Scientist: The target is Cupin from Phycicoccus sp. Soil803, possibly just one domain of it: MHRDLEVGEPVALTPLPVSTVQQGSPEAGSRKLAALGVAEVGLWEMTPGAATDVEVDEVFVVLRGDATVAFDDGESIELGPGSVVRLRAGDRTVWTVRETLRKIYIS

The starting antibody Fv, numbered sequentially along each chain, is: VH: QVQLVQSGAEVAKPGTSVKLSCKASGYDLITYNAQWVKQRPGQGLEWIGTIFEVFDTIGYAQKFQGKATLTADKSSKTVYMHLSSLASEDSAVYYCARLIITIRTSMFYWGQGTSVTVSS VL: DIVMTQSHLSMSTSLGDPVSITCKASQDVDSKLAWYQQKPGQSPRRLIYSASKRYIGVPDRFTGSGAGTDFTFTISSVQAEDLAVYYCQQFLNKQSTFGGGTKLEIK

Computed backbone of the complex, before any changes:
């Protein structure tokens, strides 16, 4: 296991399921970087568009991009480089990506 | 760019019903939720209910259960409120307020309000 | 329903002075609270969401704080255009309630 985790390598992207897509033709994907105890550290990426999701317990840090994540309780968070957000399992969300979003997640 | 326009003023007889509309217009927008708010003359704001269009769920204030019915037409980005069994206390301005997310920004918008007058 | 109480129906202040408006929830609403301004003859405008976050274009003099049951809205230096009624609104569990409103009068 390398000490220097590669965050610059591409994340393989696939179209999001049609049932989740609200706007555009967004693609997303993830890549595991490391295990940290029971937690996974990885990369996630989503291209421009809008899609719904159901979340797991997670903390993420945005590396690049521009997006809004909206929650089914009426909260929304504007995302850009340096944003740090906690997600709770069962949160229903809409991700609206304006510029391809790349985040490190710990889950 | 984004406009939130409510339907025109209503004058109605007691015991009848009205259907108010609230249309979001603009390019490439997602309407996340829409709430309806009542304000009688000289009174404060009163939450009626919220429709969460993306999740197809609706919450109503207990006071408005059976009085108000919220619906949405996602293709036209229009939400509706049906008020039934109108009485004098239903005379008010009704606001629509919506969280609208676009590929450019997210903003919270209020409509101009729709006056409903119930003649006794 | 959750009752939102704004203890002052009206407040009088001078231009340039700070003012704080309070809102108390009958139960814990986390940070799921917004503040609104309604100027005479106008539709309301949301200034603050998630208890403390300002929408873009909202002047820096408007701030919100608090969590749980006790919330405060502050105007650091009151301007003439701040003559309005101010409302809090909670959003817990897809339910919502407004406070009764606080009218700000400027001497």
């Amino acid at each position: 296991m390398h000490r220097d985790l590669e965050v610059g390598e591409p994340v393989a992207l696939t179209p999001l399921p049609v049932s989740t897509v609200q706007q555009g033709s967004p693609e997303a994907g993830s890549r595991k970087l490391a295990a940290l105890g029971v937690a996974e550290v990885g990369l996630w990426e989503m291209t421009p568009g809008a899609a719904t999701d159901v979340e797991v317990d997670e903390v993420f840090v945005v590396l690049r991009g521009d997006a809004t994540v909206a929650f089914d309780d009426g909260e929304s968070i504007e995302l850009g480089p340096g944003s740090v957000v906690r997600l709770r399992a069962g949160d229903r969300t809409v991700w609206t990506v304006r510029e391809t979003l790349r985040k490190i997640y710990i889950s | 760019q984004v406009q939130l326009v409510q339907s025109g003023a209503e004058v109605a007889k007691p015991g009848t019903s009205v259907k108010l509309s609230c249309k979001a217009s603009g390019y490439d927008l997602i309407t996340y939720n829409a709430q309806w708010v009542k304000q009688r003359p000289g009174q404060g704001l009163e939450w009626i209910g919220t429709i969460f269009e993306v999740f197809d769920t609706i919450g109503y204030a207990q006071k408005f259960q059976g009085k108000a019915t919220l619906t949405a037409d996602k293709s036209s980005k229009t939400v509706y409120m049906h008020l039934s069994s109108l009485a004098s206390e239903d005379s008010a301005v009704y606001y629509c307020a919506r969280l609208i997310i676009t590929i450019r920004t997210s903003m919270f918008y209020w409509g101009q309000g729709t006056s409903v007058t119930v003649s006794s | 329903d959750i009752v939102m109480t704004q203890s002052h129906l009206s407040m009088s202040t001078s231009l340039g002075d700070p003012v704080s408006i309070t809102c108390k929830a009958s139960q814990d609403v986390d940070s799921k609270l917004a503040w609104y301004q309604q100027k005479p003859g106008q539709s309301p405008r949301r200034l603050i969401y998630s208890a403390s976050k300002r929408y873009i274009g909202v002047p820096d003099r408007f701030t919100g704080s608090g969590a749980g049951t006790d919330f405060t809205f502050t105007i650091s230096s009151v301007q003439a255009e701040d003559l309005a009624v101010y409302y809090c609104q909670q959003f817990l569990n897809k339910q919502s309630t407004f406070g009764g409103g606080t009218k700000l009068e400027i001497k």

Colleague: The structures and outcomes here are all computed predictions, with no binding measurements behind them.

Scientist: With H: and L: marking the antibody chains and target residues unprefixed, do H:Y32W and H:S106D together compromise binding?

Colleague: Yes, severely, according to the prediction. H:Y32 in CDR-H1 rests against A70, F71 and V94 and hydrogen-bonds to the backbone of F71 and D72, while H:S106 in CDR-H3 hydrogen-bonds to E78. The mutant cannot be placed reliably on the target. Tryptophan may be too bulky, or aspartate may repel E78, but the pairing hides which matters.

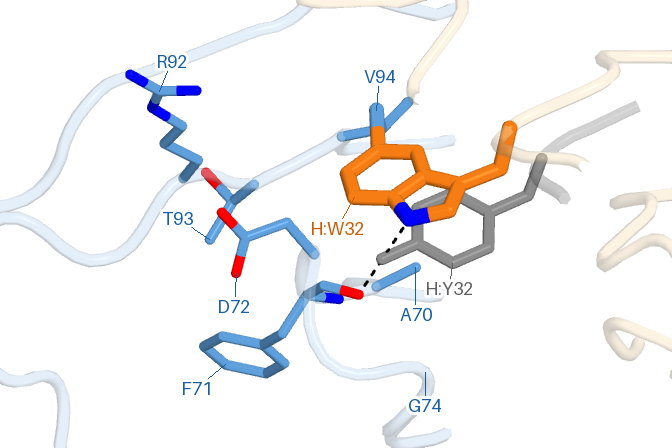
H:Y32W near A70, F71, D72 and V94, with the old side chain gray, the new one orange and target residues blue. Here and below, any dashes link polar atoms that lie close in one sampled model; the text follows the consensus of the predictions, so the two can differ.

Scientist: Good or bad for binding: H:I103E?

Colleague: Good, in the prediction, so it enters the baseline, our best design so far. This CDR-H3 isoleucine only grazes Q23 and R98, and the glutamate only grazes R98. An acid may suit that positive neighbor, though no salt bridge appears. New backbone hydrogen bonds, from H:R104 to R98 and H:S106 to E78, suggest a better-seated loop.

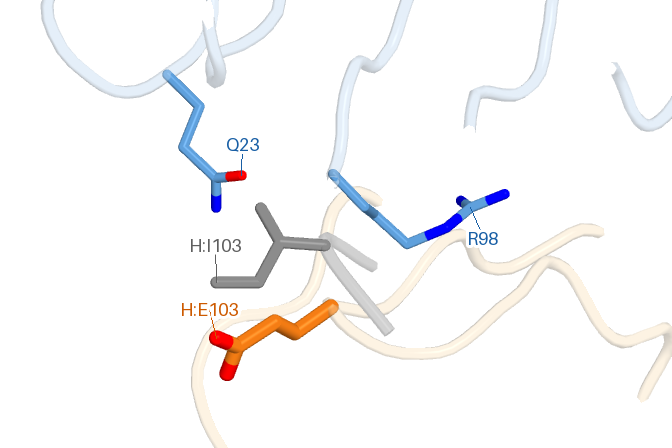
H:I103E beside Q23 and R98.

Scientist: If L:F91Y were made, would binding suffer?

Colleague: No, it is expected to hold steady. The CDR-L3 phenylalanine brushes D73, whereas tyrosine lies against G74 and E75. That extra contact brings no clear benefit, so phenylalanine stays.

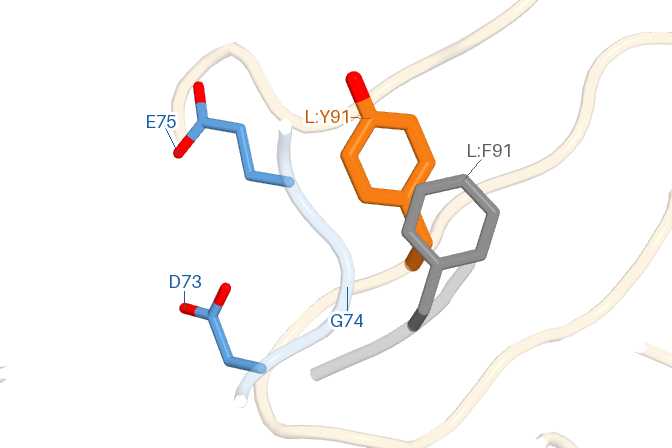
L:F91Y with D73, G74 and E75.

Scientist: Suppose the baseline acquires H:S106P. Which way does binding move?

Colleague: Upward, the prediction says, and proline is kept. Serine's hydrogen bonds to E78 give way to proline nestling against A70, G74 and S76. The antibody also repositions: H:Y32 gains contact with D72 and a hydrogen bond to the R92 backbone, while H:F52 leaves D73 and G74. Proline may stiffen CDR-H3 in a useful shape, though the gain could lie in the wider rearrangement.

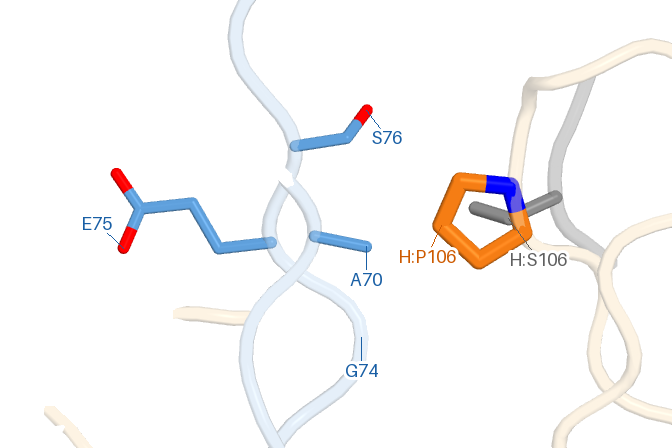
H:S106P near A70, G74 and S76, with the old binder laid onto the new pose.

Scientist: Would H:F52D make this a worse binder or a better one?

Colleague: Much worse, as modelled. The CDR-H2 phenylalanine leans on D72 and R92. Aspartate forms a salt bridge with R92 but gives up that packing, and H:V54 loses Q22. The charge pair apparently cannot replace a broad ring.

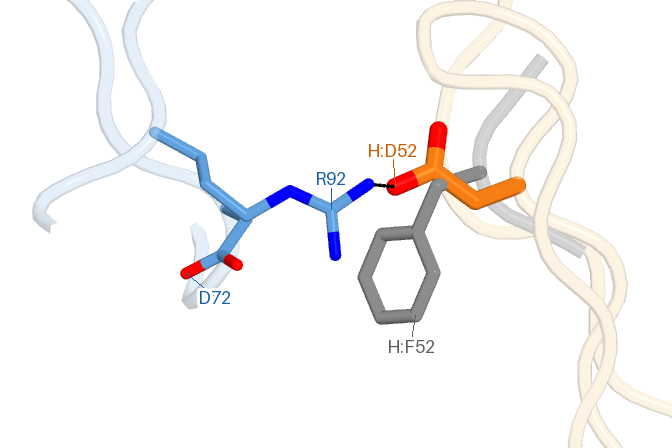
H:F52D with D72 and R92.

Scientist: Do H:F52Y and L:Y55D compromise binding relative to the baseline?

Colleague: No, they are a predicted improvement, and both carry forward. Tyrosine preserves the ring's contacts with D72 and R92. In CDR-L2, L:Y55 hardly reaches G74, and aspartate has no lasting target contact. A few interactions disappear elsewhere, including the L:S50 hydrogen bond to D73. The contacts don't explain the gain, and neither substitution can take sole credit.

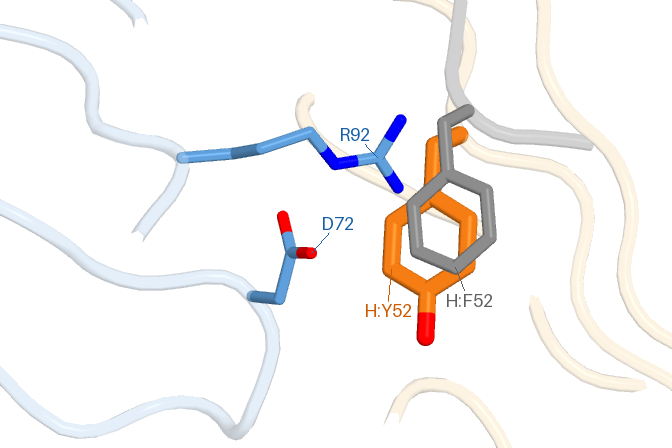
H:F52Y with D72 and R92.

Scientist: Good or bad for binding: H:L29Y with L:K94Q?

Colleague: Good, by the computation, and both join the baseline. Either residue at H:29 in CDR-H1 only skims Q23, and H:D28 loses its backbone hydrogen bond to Q23. In CDR-L3, L:K94 holds a positive charge close to R92, whereas glutamine keeps the contact and adds a hydrogen bond. Relieving that repulsion is a plausible explanation, though it is not tested alone.

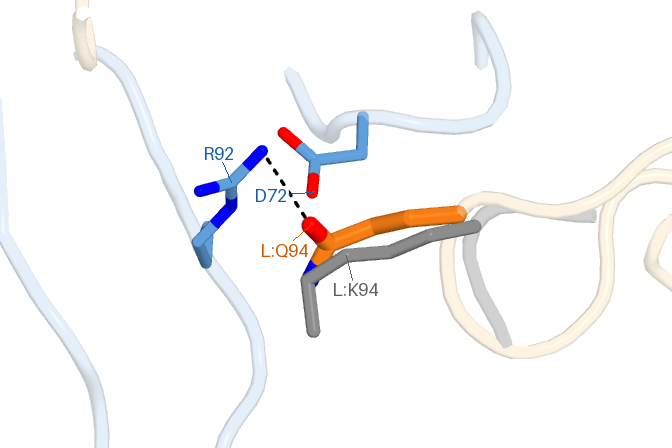
L:K94Q near D72 and R92.

Scientist: If H:T57S and H:P106I were made, would binding suffer?

Colleague: Yes, it is predicted to suffer badly. Serine retains the hydrogen bond from H:57 in CDR-H2 to R92. Proline now sits against T68 and S76, while isoleucine meets G74 and S76. Despite some new contacts elsewhere, H:R104 loses its packing against E78 and H:T105 its hydrogen bond there. I suspect CDR-H3 is disturbed without proline, but H:T57S could contribute.

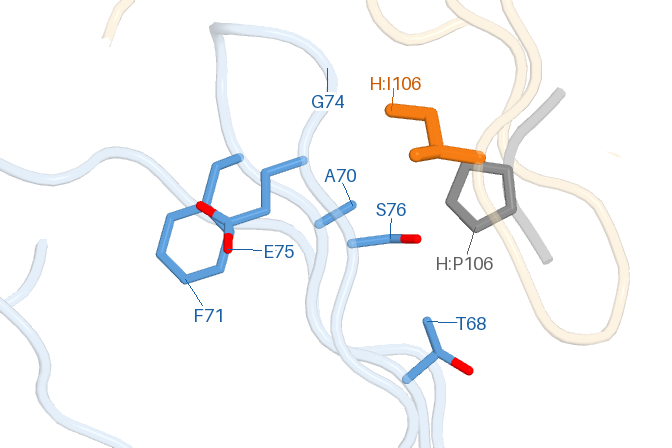
H:P106I among T68, G74 and S76.

Scientist: If the baseline acquires H:N33Y and H:Y52M, where does binding go?

Colleague: Sharply downward, most likely. H:N33 in CDR-H1 hydrogen-bonds to the D72 backbone, and tyrosine trades that for contact with G74. Methionine touches D72, as H:Y52 does. Nearby, H:Y32 gains a hydrogen bond to T96 but loses F71 and its own bond to the D72 backbone. The hold on that loop seems to loosen, through either substitution or both.

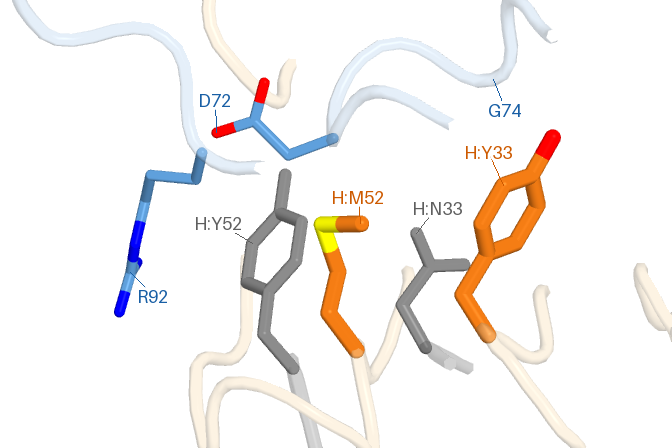
H:Y52M and H:N33Y around D72, G74 and R92.

Scientist: Would H:F55T make binding worse or better?

Colleague: Far worse, in the prediction. This CDR-H2 ring lies against T52 and R92, and with threonine no dependable binding arrangement emerges. A small polar side chain probably cannot cover the same surface. As a lone substitution, it is good evidence that H:F55 matters.

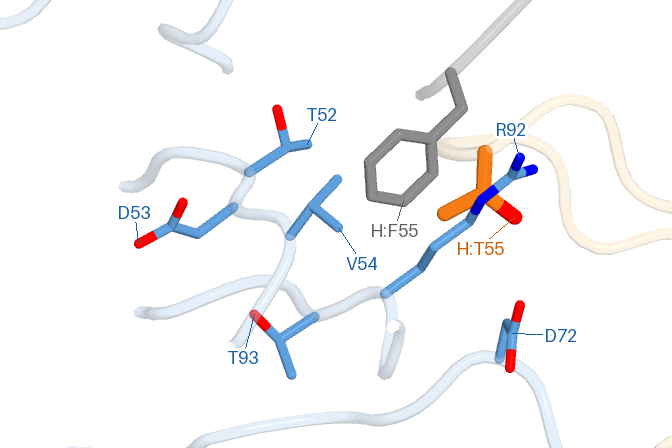
H:F55T near T52 and R92.

Scientist: Does L:Y49F compromise binding?

Colleague: Yes, predicted binding falls. This framework tyrosine contacts E75, and phenylalanine contacts both G74 and E75. Other packing appears too, but H:T105 loses its hydrogen bond to E78, L:K32 leaves D73 and L:S50 leaves E75. The hydroxyl may help position the antibody along this acidic stretch, although it shows no hydrogen bond to the target.

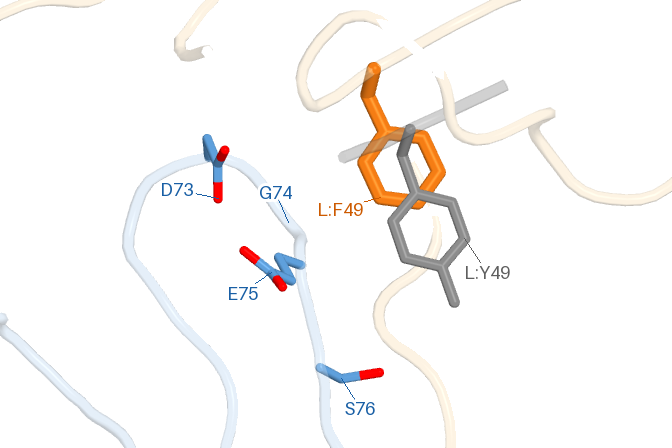
L:Y49F beside D73, G74, E75 and S76.

Scientist: Good or bad for binding: H:Y32W with H:P106K?

Colleague: Very bad, as computed, with no trustworthy placement on the target. The mutant gives up H:Y32's fit against A70, F71, D72 and V94, its hydrogen bonds to D72 and the R92 backbone, and proline's contacts with T68 and S76. Both H:Y32W mutants fare badly, which casts suspicion on tryptophan, but both also alter H:106.

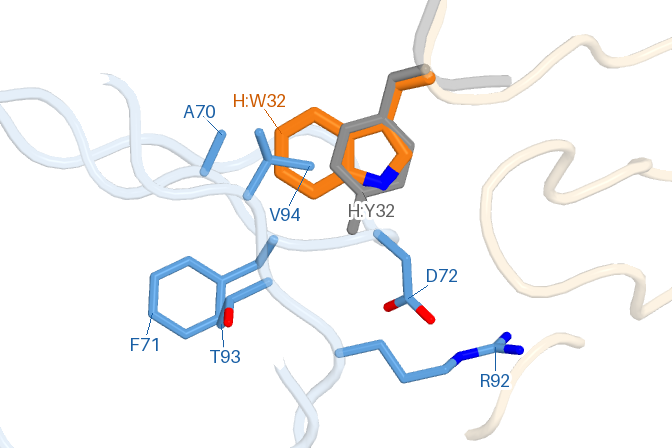
H:Y32W among A70, F71, D72, R92 and V94.

Scientist: If H:Y52K were made, would binding suffer?

Colleague: Yes, a large loss is expected. Lysine replaces the ring's contact with a salt bridge to D72, but also brings positive charge near R92. H:N33 and H:T57 lose their hydrogen bonds to the D72 backbone and R92, respectively. With opposite charges so close together on the target, neither lysine nor aspartate seems to suit this spot.

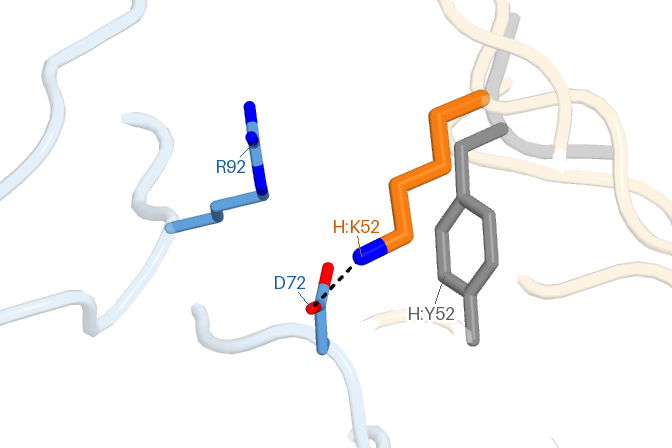
H:Y52K with D72 and R92.

Scientist: And if the baseline acquires H:Y52H, which way does binding move?

Colleague: Steeply downward, the prediction says. Histidine still touches D72, yet H:Y32 loses a hydrogen bond to D72, and H:R104 and H:T105 lose interactions with E78. Aromaticity alone appears insufficient; the larger, less polar rings of phenylalanine and tyrosine may better support the surrounding interface.

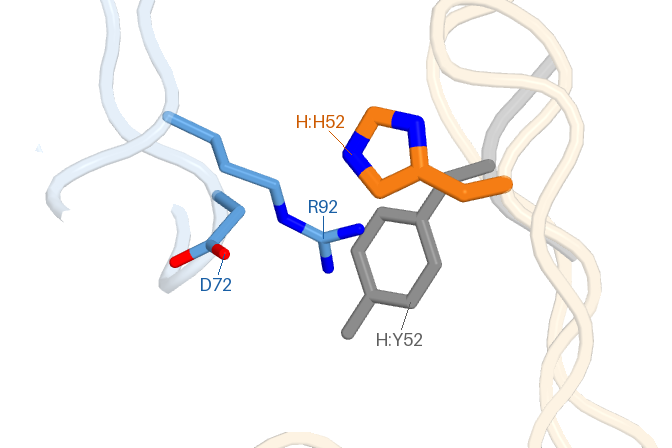
H:Y52H with D72 and R92.

Scientist: Would L:F91M make binding worse or better?

Colleague: Neither, as modelled, so the baseline stands. Methionine lies against D73 just as phenylalanine does. Taken with the tyrosine result, this position looks tolerant of different large, uncharged side chains.

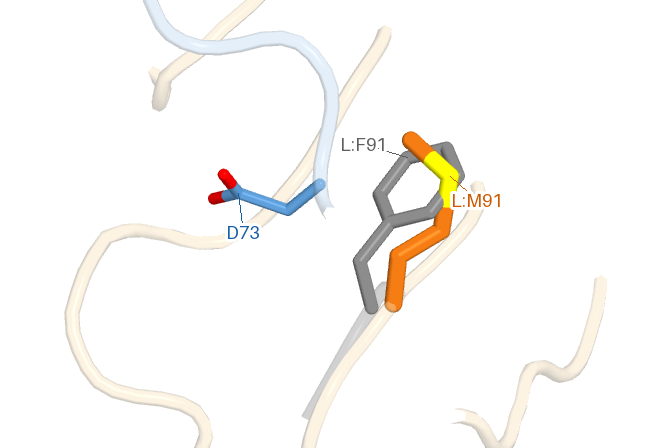
L:F91M beside D73.

Scientist: Which design comes out best overall?

Colleague: The one carrying H:L29Y, H:F52Y, H:I103E, H:S106P, L:Y55D and L:K94Q. It is predicted to bind far better than the start, with a confidently modelled interface: VH: QVQLVQSGAEVAKPGTSVKLSCKASGYDYITYNAQWVKQRPGQGLEWIGTIYEVFDTIGYAQKFQGKATLTADKSSKTVYMHLSSLASEDSAVYYCARLIITERTPMFYWGQGTSVTVSS VL: DIVMTQSHLSMSTSLGDPVSITCKASQDVDSKLAWYQQKPGQSPRRLIYSASKRDIGVPDRFTGSGAGTDFTFTISSVQAEDLAVYYCQQFLNQQSTFGGGTKLEIK

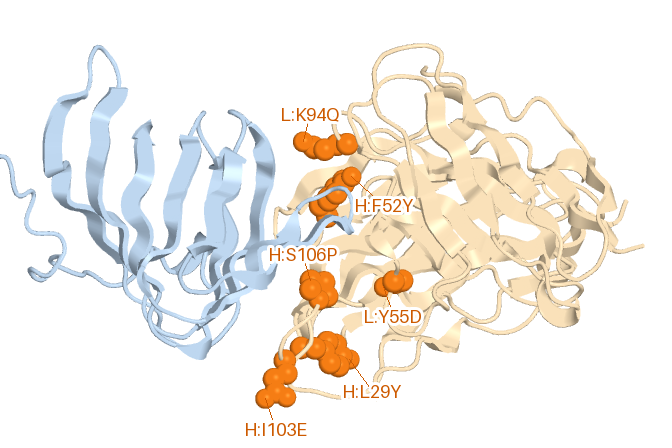
The whole final complex, with the target pale blue, the binder pale orange and side chains that differ from the start as orange spheres.

Scientist: So what does this target want from a binder?

Colleague: The predictions favor aromatic packing and neutral hydrogen bonding around D72 and R92. That means tyrosine at H:32, also covering A70, F71 and V94, tyrosine or phenylalanine at H:52, and phenylalanine at H:55. H:N33 hydrogen-bonds to the D72 backbone, and H:T57 and L:Q94 to R92.

In CDR-H3 they favor glutamate at H:103 near R98 and proline at H:106 against T68 and S76. Between those, H:R104 forms salt bridges with D66 and E78, and H:T105 hydrogen-bonds to E78. At E75, L:49 does better as tyrosine than phenylalanine, and L:K53 supplies a salt bridge, while L:91 has some latitude.

They disfavor aspartate, lysine or histidine at H:52, threonine at H:55 and, less certainly, tryptophan at H:32 or replacing H:P106. A new salt bridge or extra contact is no predicted bargain when it unsettles the interactions around D72, R92 and E78.